# Reading a nanobody interface with a PadR-domain protein

The starting design is a 117-residue nanobody (VHH), modelled against a Verrucomicrobiota protein containing a PadR transcription regulator N-terminal domain. All structures and binding effects here are computed predictions, not measurements.

Target sequence: MKVPSPTEFDLLSALGMREVSGRDLAKRYEEETGKSMSYGTLYTAMRRLKDGGWVTARDDEDGDRRVRYFKLSGAGATALPKLIKLQSDFALGEVVV

Starting nanobody: QVQLVESGGGLVQAGGSLRLSCAASGITFSIYAMAWYRQDPGKQRALVARISSRGVTTYDDSVKGRFTISRDNAKNTVHLQMNSLKPEDTAVYYCNAALGYFTDGYWGQGTQVTVSS

Residues are numbered sequentially along each chain, not by an antibody scheme.

All three binding loops touch the target. In CDR1, Ile31 rests on the target's helical Ile84 and Ser88. In CDR2, Arg50 and Ser52 engage the target's Glu32, Arg54 pairs with its Asp10, and Val56 lies against its Glu31, Thr33 and Gly34. In CDR3, Tyr101 sits by the target's Ser13 and Ala14, while Phe102 reaches its Leu72, Leu80 and Pro81.

Each variant is made from, and compared with, the working design, meaning the best so far. Edits always refer to the nanobody.

## 1. Tyr101Thr

Tyr101 in CDR3 makes a backbone-to-backbone hydrogen bond with the target's Ser13, hydrogen-bonds to Glu31, and lies against Ala14, Arg28 and Glu32. Is Tyr101Thr good or bad for binding?

Result: Bad, by a large predicted margin. The variant has no reliable pose. In this setting, the short threonine probably cannot make up for the ring's packing and reach.

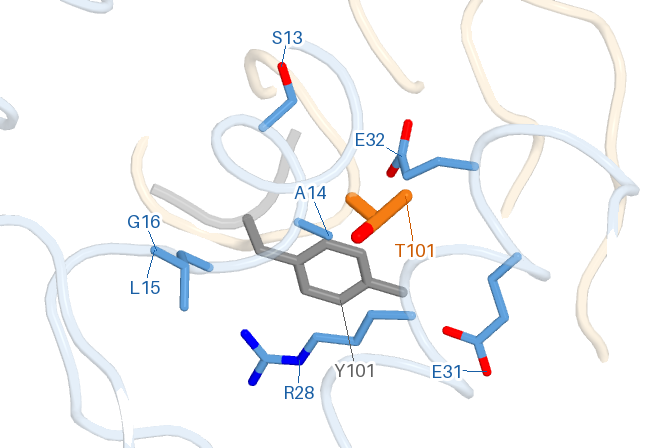
Tyr101Thr laid onto the earlier pose near the target's Ser13, Arg28 and Glu32, with the old side chain gray, the new one orange and target residues blue. In every panel, a dashed line is a polar contact in that particular model; a bond that most other predictions lack is treated as absent in the text.

## 2. Tyr101Glu

The same tyrosine, lying between the target's Arg28, Glu31 and Glu32, becomes acidic. Would you expect Tyr101Glu to destabilise the complex?

Result: Yes, the complex is predicted to be greatly destabilised, and its arrangement is uncertain. The ring is lost, and the two target glutamates may repel the new charge.

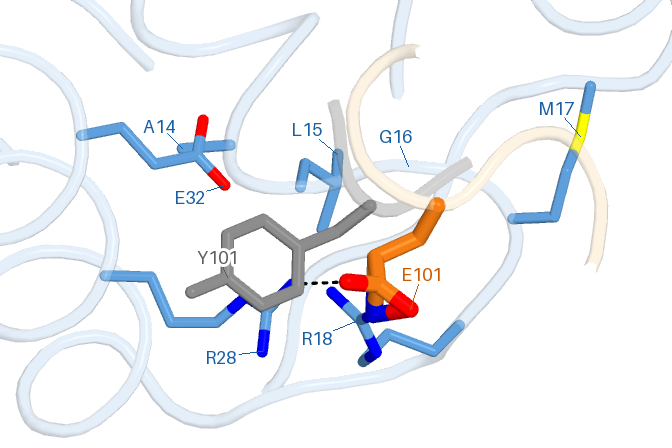
Tyr101Glu with the target's Ala14, Arg18, Arg28 and Glu32.

## 3. Ile31Met/Phe102Asp

Ile31 touches the target's Ile84 and Ser88, and Phe102 touches its Leu72, Leu80 and Pro81. Does Ile31Met/Phe102Asp make a better binder?

Result: No, a worse one is predicted, with no dependable placement. A carboxylate among leucines is a plausible cause, though the two edits cannot be separated.

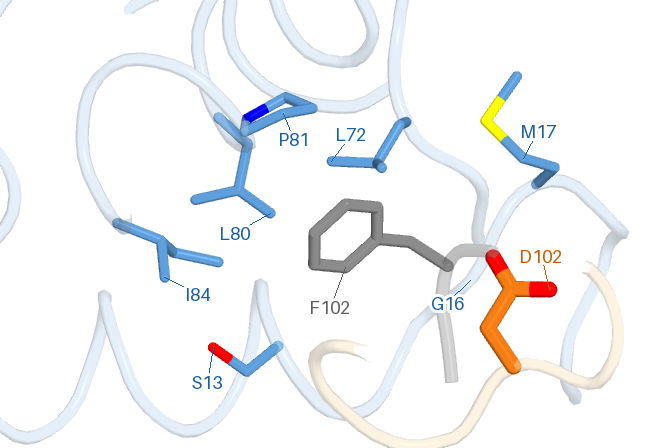
Phe102Asp laid onto the earlier pose beside the target's Leu72, Leu80 and Pro81.

## 4. Leu99Phe

Leu99 in CDR3 only grazes the target's Ile84. What is the verdict on Leu99Phe?

Result: Favourable, with improved predicted binding. Phe99 packs against the target's Phe9, Ser13 and Ile84, so the ring appears to fill a largely hydrophobic space between helices that leucine leaves open. Elsewhere, the nanobody's Thr28 gains a hydrogen bond to Ser88 and contact with Leu92, while Phe102 leaves Pro81. The working design now carries Phe99.

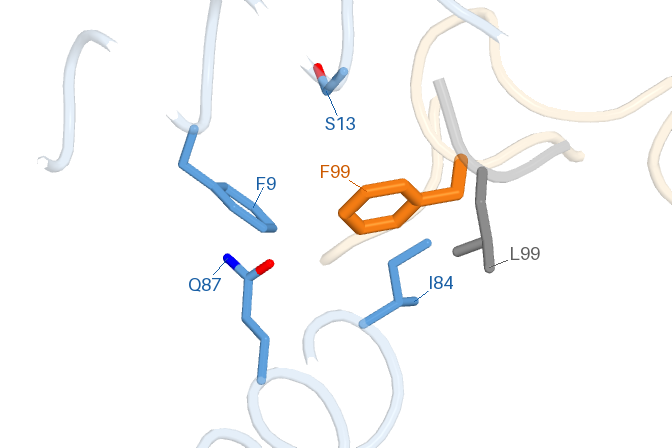
Leu99Phe with the target's Phe9, Ser13 and Ile84.

## 5. Ser30Thr/Ile31Val

In CDR1, Ser30 brushes the target's Ala91, and Ile31 now rests on Ser88. Does Ser30Thr/Ile31Val bind more or less avidly than the working design?

Result: About equally avidly, as modelled. Thr30 has no consistent partner, and Val31 just skims the target's Gln87 and Ser88. These peripheral side chains seem to contribute little, and the edits are not kept.

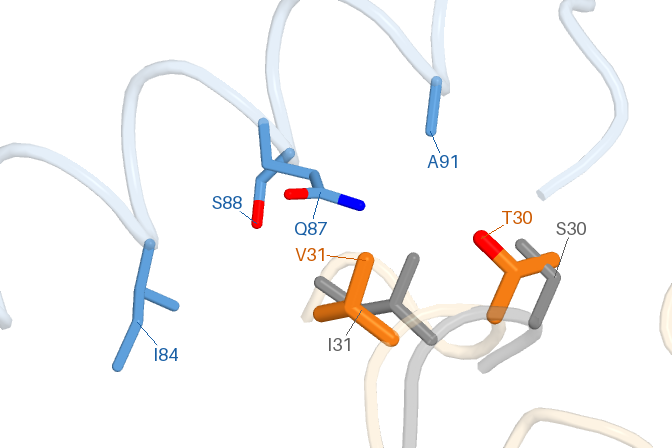
Ser30Thr/Ile31Val near the target's Gln87, Ser88 and Ala91.

## 6. Tyr101Ile

Tyr101 still bonds to the target's Ser13 and Glu31 and covers Ala14, Arg28 and Glu32. Does Tyr101Ile strengthen or weaken the complex?

Result: It weakens the predicted complex greatly, leaving no trustworthy pose. Isoleucine has neither a flat ring nor a hydroxyl, and hydrophobic bulk alone seems a poor match for this polar site.

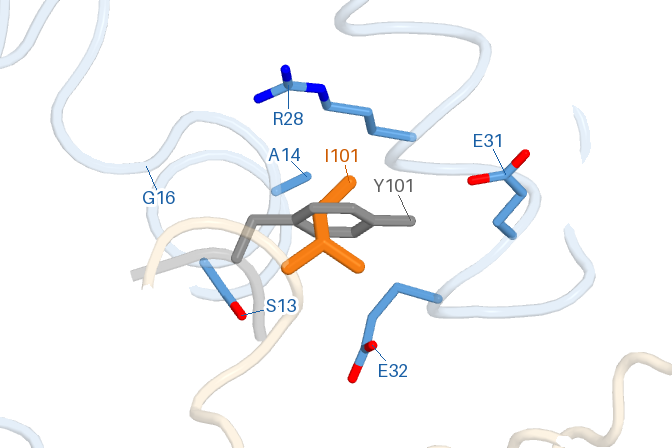
Tyr101Ile with the target's Ser13, Arg28, Glu31 and Glu32.

## 7. Ser52Asn/Phe99Val

Ser52 touches the target's Glu32 and hydrogen-bonds to its backbone, while Phe99 meets Phe9, Ser13 and Ile84. Is Ser52Asn/Phe99Val good or bad for binding?

Result: Very bad, the prediction says, and the binding geometry is unresolved. Valine may underfill the ring's space, asparagine may disturb the short hydrogen bond, or both.

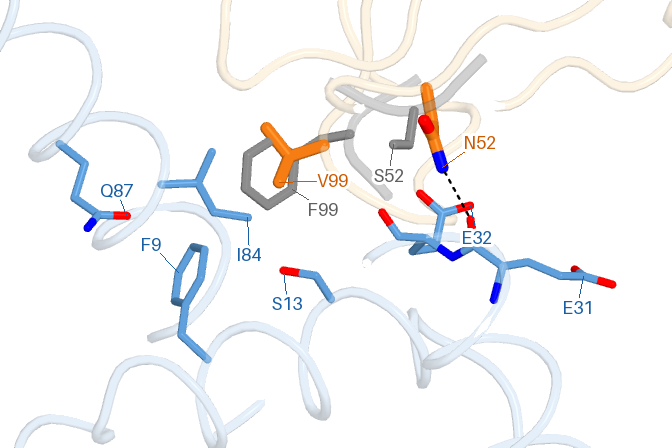
Ser52Asn/Phe99Val with the target's Phe9, Glu32 and Ile84.

## 8. Phe99Pro

Here only the ring against the target's Phe9, Ser13 and Ile84 is replaced. Would you expect Phe99Pro to destabilise the complex?

Result: Yes, severe destabilisation is predicted. Pro99 holds no lasting contact, and the nanobody's Phe102 loses the target's Leu72. Proline probably falls short of the helices, and may also constrain the loop's backbone.

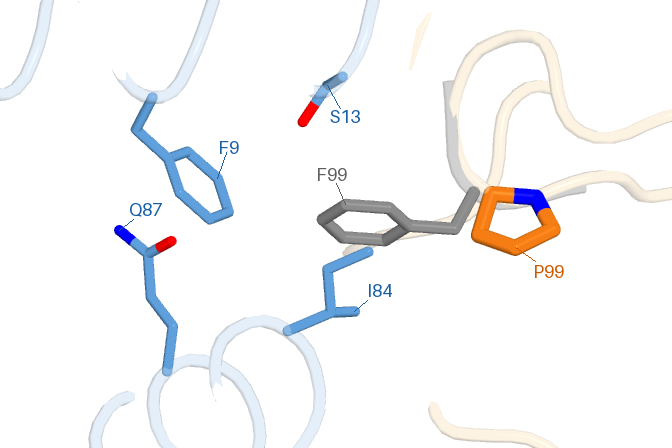
Phe99Pro with the target's Phe9, Ser13 and Ile84.

## 9. Phe102Asn

In the working design, Phe102 spreads over the target's Ser13, Gly16, Met17, Leu72 and Leu80. Does Phe102Asn make a better binder?

Result: No, it is predicted to be worse. Asn102 only glances off Gly16 and Met17 and reaches neither leucine. A small polar amide apparently cannot cover this greasy patch.

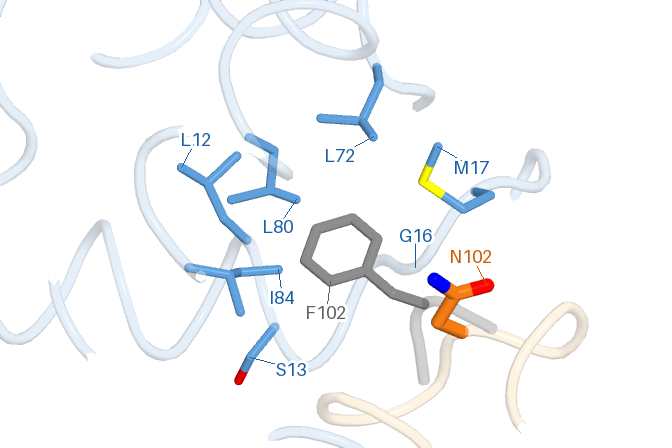
Phe102Asn with the target's Gly16, Met17, Leu72 and Leu80.

## 10. Ser52Asp/Val56Leu

In CDR2, Ser52 bonds to the backbone of the target's Glu32, and Val56 leans on Glu31 and Gly34. What is the verdict on Ser52Asp/Val56Leu?

Result: Unfavourable, with much weaker predicted binding and no settled pose. Aspartate would bring negative charge up to Glu32 and remove a hydrogen-bond donor, although the larger leucine could share the blame.

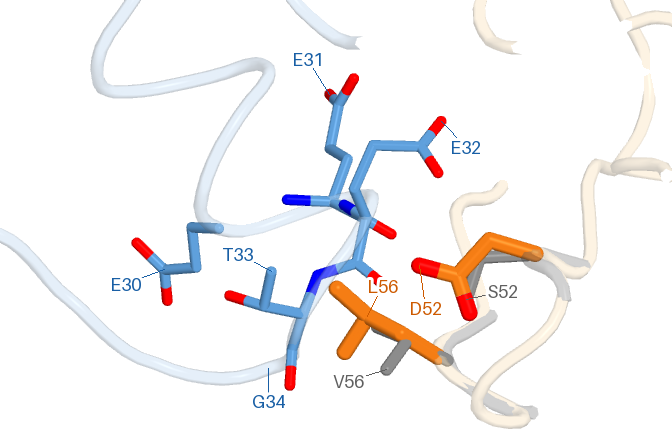
Ser52Asp/Val56Leu laid onto the earlier pose by the target's Glu31, Glu32 and Gly34.

## 11. Ser30Arg/Phe99Leu

Ser30 hardly reaches the target's Ala91, whereas Phe99 sits against Phe9, Ser13 and Ile84. Does Ser30Arg/Phe99Leu bind more or less avidly?

Result: Less avidly, by prediction. Arg30 forms salt bridges with the target's Asp89 and Glu94, bonds to Ser88 and touches Leu92, but comes near the positive Lys85. Leu99 touches Pro81 instead of the ring's partners. The nanobody's Thr28 also loses its bond to Ser88 as CDR1 shifts toward Lys85. The new salt bridges apparently do not repay these losses.

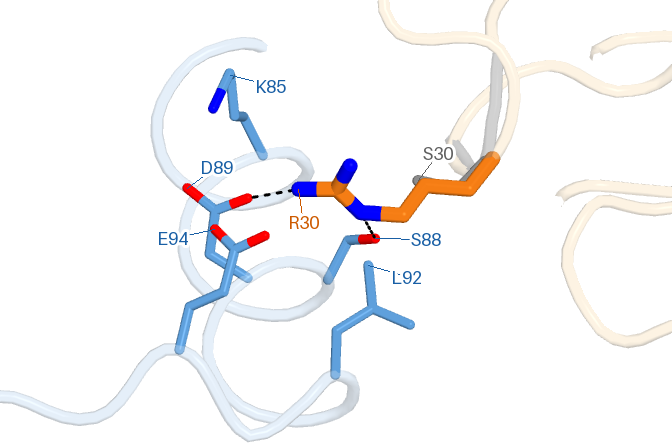
Ser30Arg, with the old binder laid onto the new pose, near the target's Lys85, Asp89 and Glu94.

## 12. Val56Gln/Phe99Thr

Val56 contacts the target's Glu31 and Gly34, and Phe99 its Phe9, Ser13 and Ile84. Does Val56Gln/Phe99Thr strengthen or weaken the complex?

Result: It weakens the modelled complex sharply, and no convincing pose emerges. Losing the ring at 99 may be enough to explain this, so little can be said about Gln56.

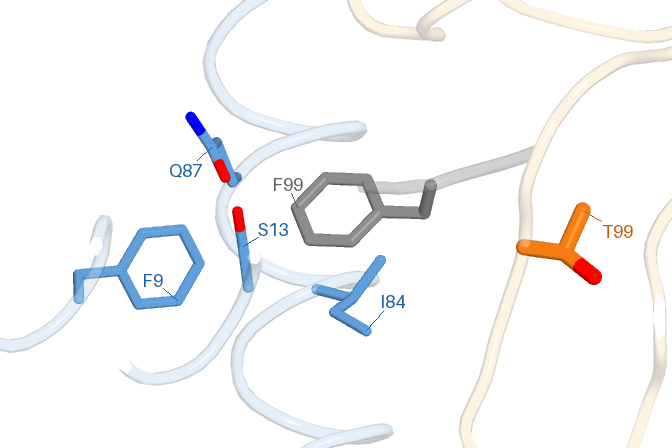
Phe99Thr laid onto the earlier pose beside the target's Phe9, Ser13 and Ile84.

## 13. Phe99Asn/Phe102Leu

These two CDR3 rings together cover target residues including Phe9, Met17, Leu72, Leu80 and Ile84. Is Phe99Asn/Phe102Leu good or bad for binding?

Result: Bad, with a large predicted loss and no clear docking position. Removing both rings probably strips away much of the hydrophobic contact. Whether Leu102 alone would be tolerated remains open.

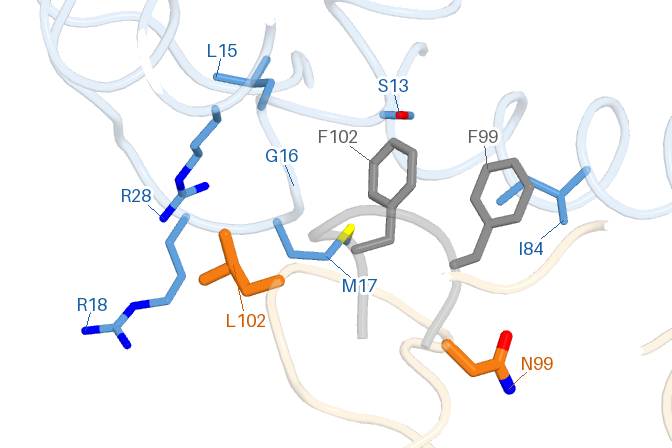
Phe99Asn/Phe102Leu laid onto the earlier pose near the target's Ser13, Met17 and Ile84.

## 14. Phe99Ala

The side chain meeting the target's Phe9, Ser13 and Ile84 becomes a methyl group. Would you expect Phe99Ala to destabilise the complex?

Result: Yes, the computed complex is far less stable. Ala99 finds no regular partner, and Phe102 again loses the target's Leu72. Since alanine does this without proline's backbone constraint, missing bulk is the likely common cause.

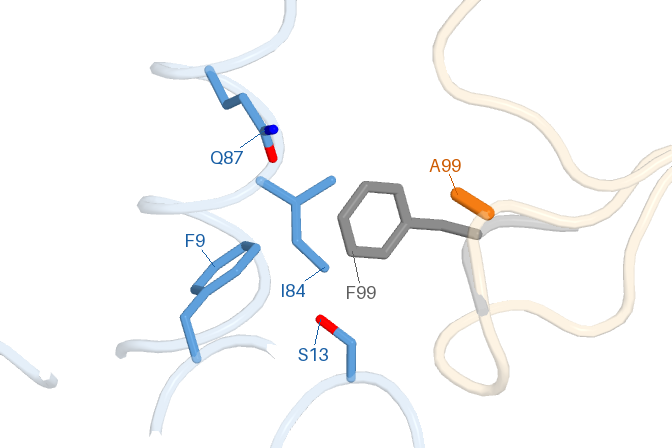
Phe99Ala with the target's Phe9, Ser13 and Ile84.

## 15. Arg54Tyr/Tyr101Thr

Arg54 forms a salt bridge with the target's Asp10 and touches Thr33. Tyr101 bonds to Ser13 and Glu31 and covers Ala14, Arg28 and Glu32. Does Arg54Tyr/Tyr101Thr make a better binder?

Result: Yes, it is predicted to, and both edits join the working design. Tyr54 hydrogen-bonds to the target's Asp10 and packs against Asp10, Glu32, Thr33 and Lys35. Thr101 keeps the backbone link to Ser13, bonds to the backbone of Ser13, Ala14 and Gly16, and touches Ala14 and Glu32. Phe99 gains Leu80, while light CDR1 contacts rearrange.

Tyr54 may suit its site by adding surface without a positive charge near Lys35, and threonine's hydroxyl can reach nearby backbone. Yet Tyr101Thr fared very poorly in variant 1, which had neither Phe99 nor Tyr54. Its value seems to depend on context, and neither edit here earns the credit alone.

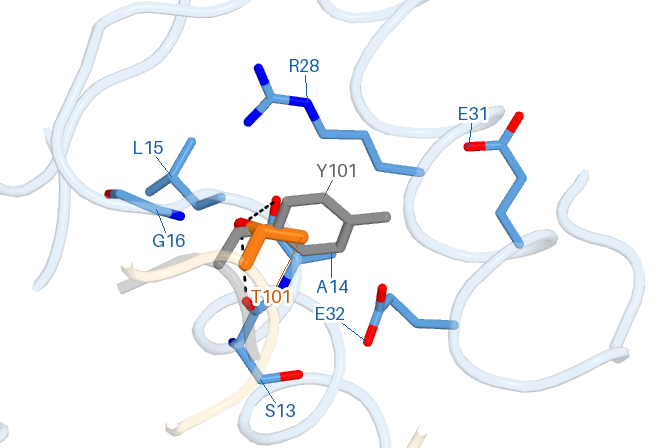
Tyr101Thr with the target's Ser13, Ala14, Gly16 and Glu32.

## 16. Ser52Thr

Ser52 still lies on the target's Glu32 and bonds to its backbone. What is the verdict on Ser52Thr?

Result: Favourable: predicted binding improves, and the working design takes Thr52. It makes the same contacts as serine, while Thr101 loses its bond to the target's Gly16 and Thr28 loses a contact with Ala91. The contacts do not explain the gain, though the added methyl might steady the hydroxyl.

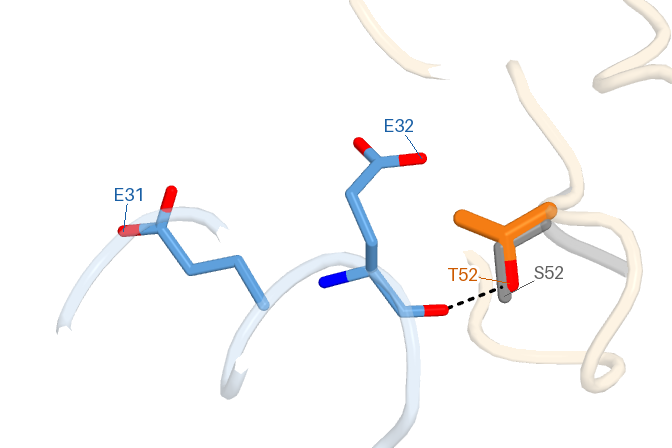
Ser52Thr with the target's Glu31 and Glu32.

## 17. Phe102Glu

Phe102 now covers the target's Gly16, Met17, Leu72 and Leu80. Does Phe102Glu bind more or less avidly?

Result: Far less avidly, according to the prediction, with no credible pose. Burying a charge against methionine and leucines is probably costly, in line with the other polar replacements here.

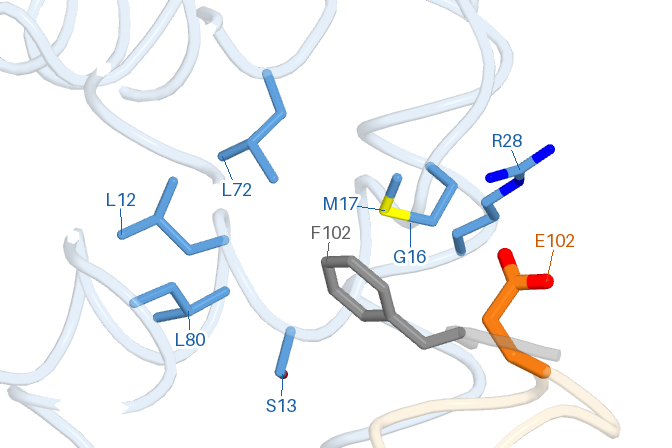
Phe102Glu laid onto the earlier pose by the target's Met17, Leu72 and Leu80.

## What this target wants from a binder

The best design is variant 16, carrying Ser52Thr/Arg54Tyr/Leu99Phe/Tyr101Thr. It is predicted to bind far better than the start, with a confidently modelled interface.

Final nanobody: QVQLVESGGGLVQAGGSLRLSCAASGITFSIYAMAWYRQDPGKQRALVARITSYGVTTYDDSVKGRFTISRDNAKNTVHLQMNSLKPEDTAVYYCNAAFGTFTDGYWGQGTQVTVSS

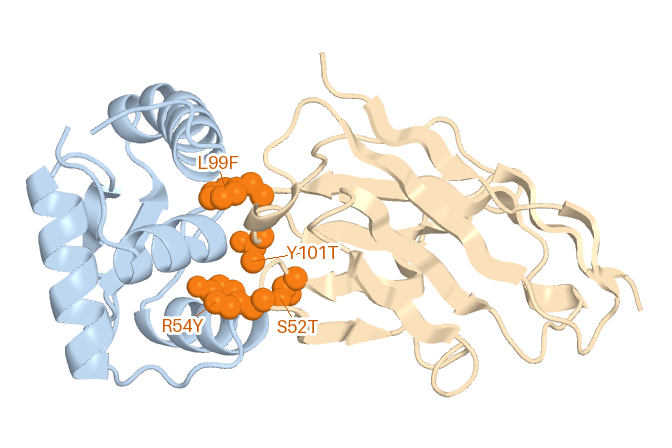
The whole final complex, with the target pale blue, the binder pale orange and the side chains that differ from the start as orange spheres.

The predictions favour two large hydrophobic rings in CDR3. Phe99 fills the space by the target's Phe9, Ser13, Leu80 and Ile84, and Phe102 covers its Gly16, Met17, Leu72 and Leu80. Between them, position 101 links to the backbone of the target's Ser13. Tyrosine serves there, as does threonine in the company of Phe99 and Tyr54.

In CDR2, the predictions favour a small hydroxyl-bearing residue at 52, preferably threonine, against the backbone of the target's Glu32. Arg50 keeps a salt bridge to that glutamate, though it is never varied. Tyr54, tested only alongside Thr101, bonds to the target's Asp10 and packs by Thr33 and Lys35. In CDR1, Thr28 bonds to the target's Ser88, and conservative edits at 30 and 31 make little predicted difference.

The predictions argue against smaller side chains at 99, polar or acidic ones at 102, and glutamate or isoleucine at 101. Asparagine and aspartate at 52 are suspect, though each appears only in a paired edit. Salt bridges at the rim seem a poor trade for aromatic packing at the centre.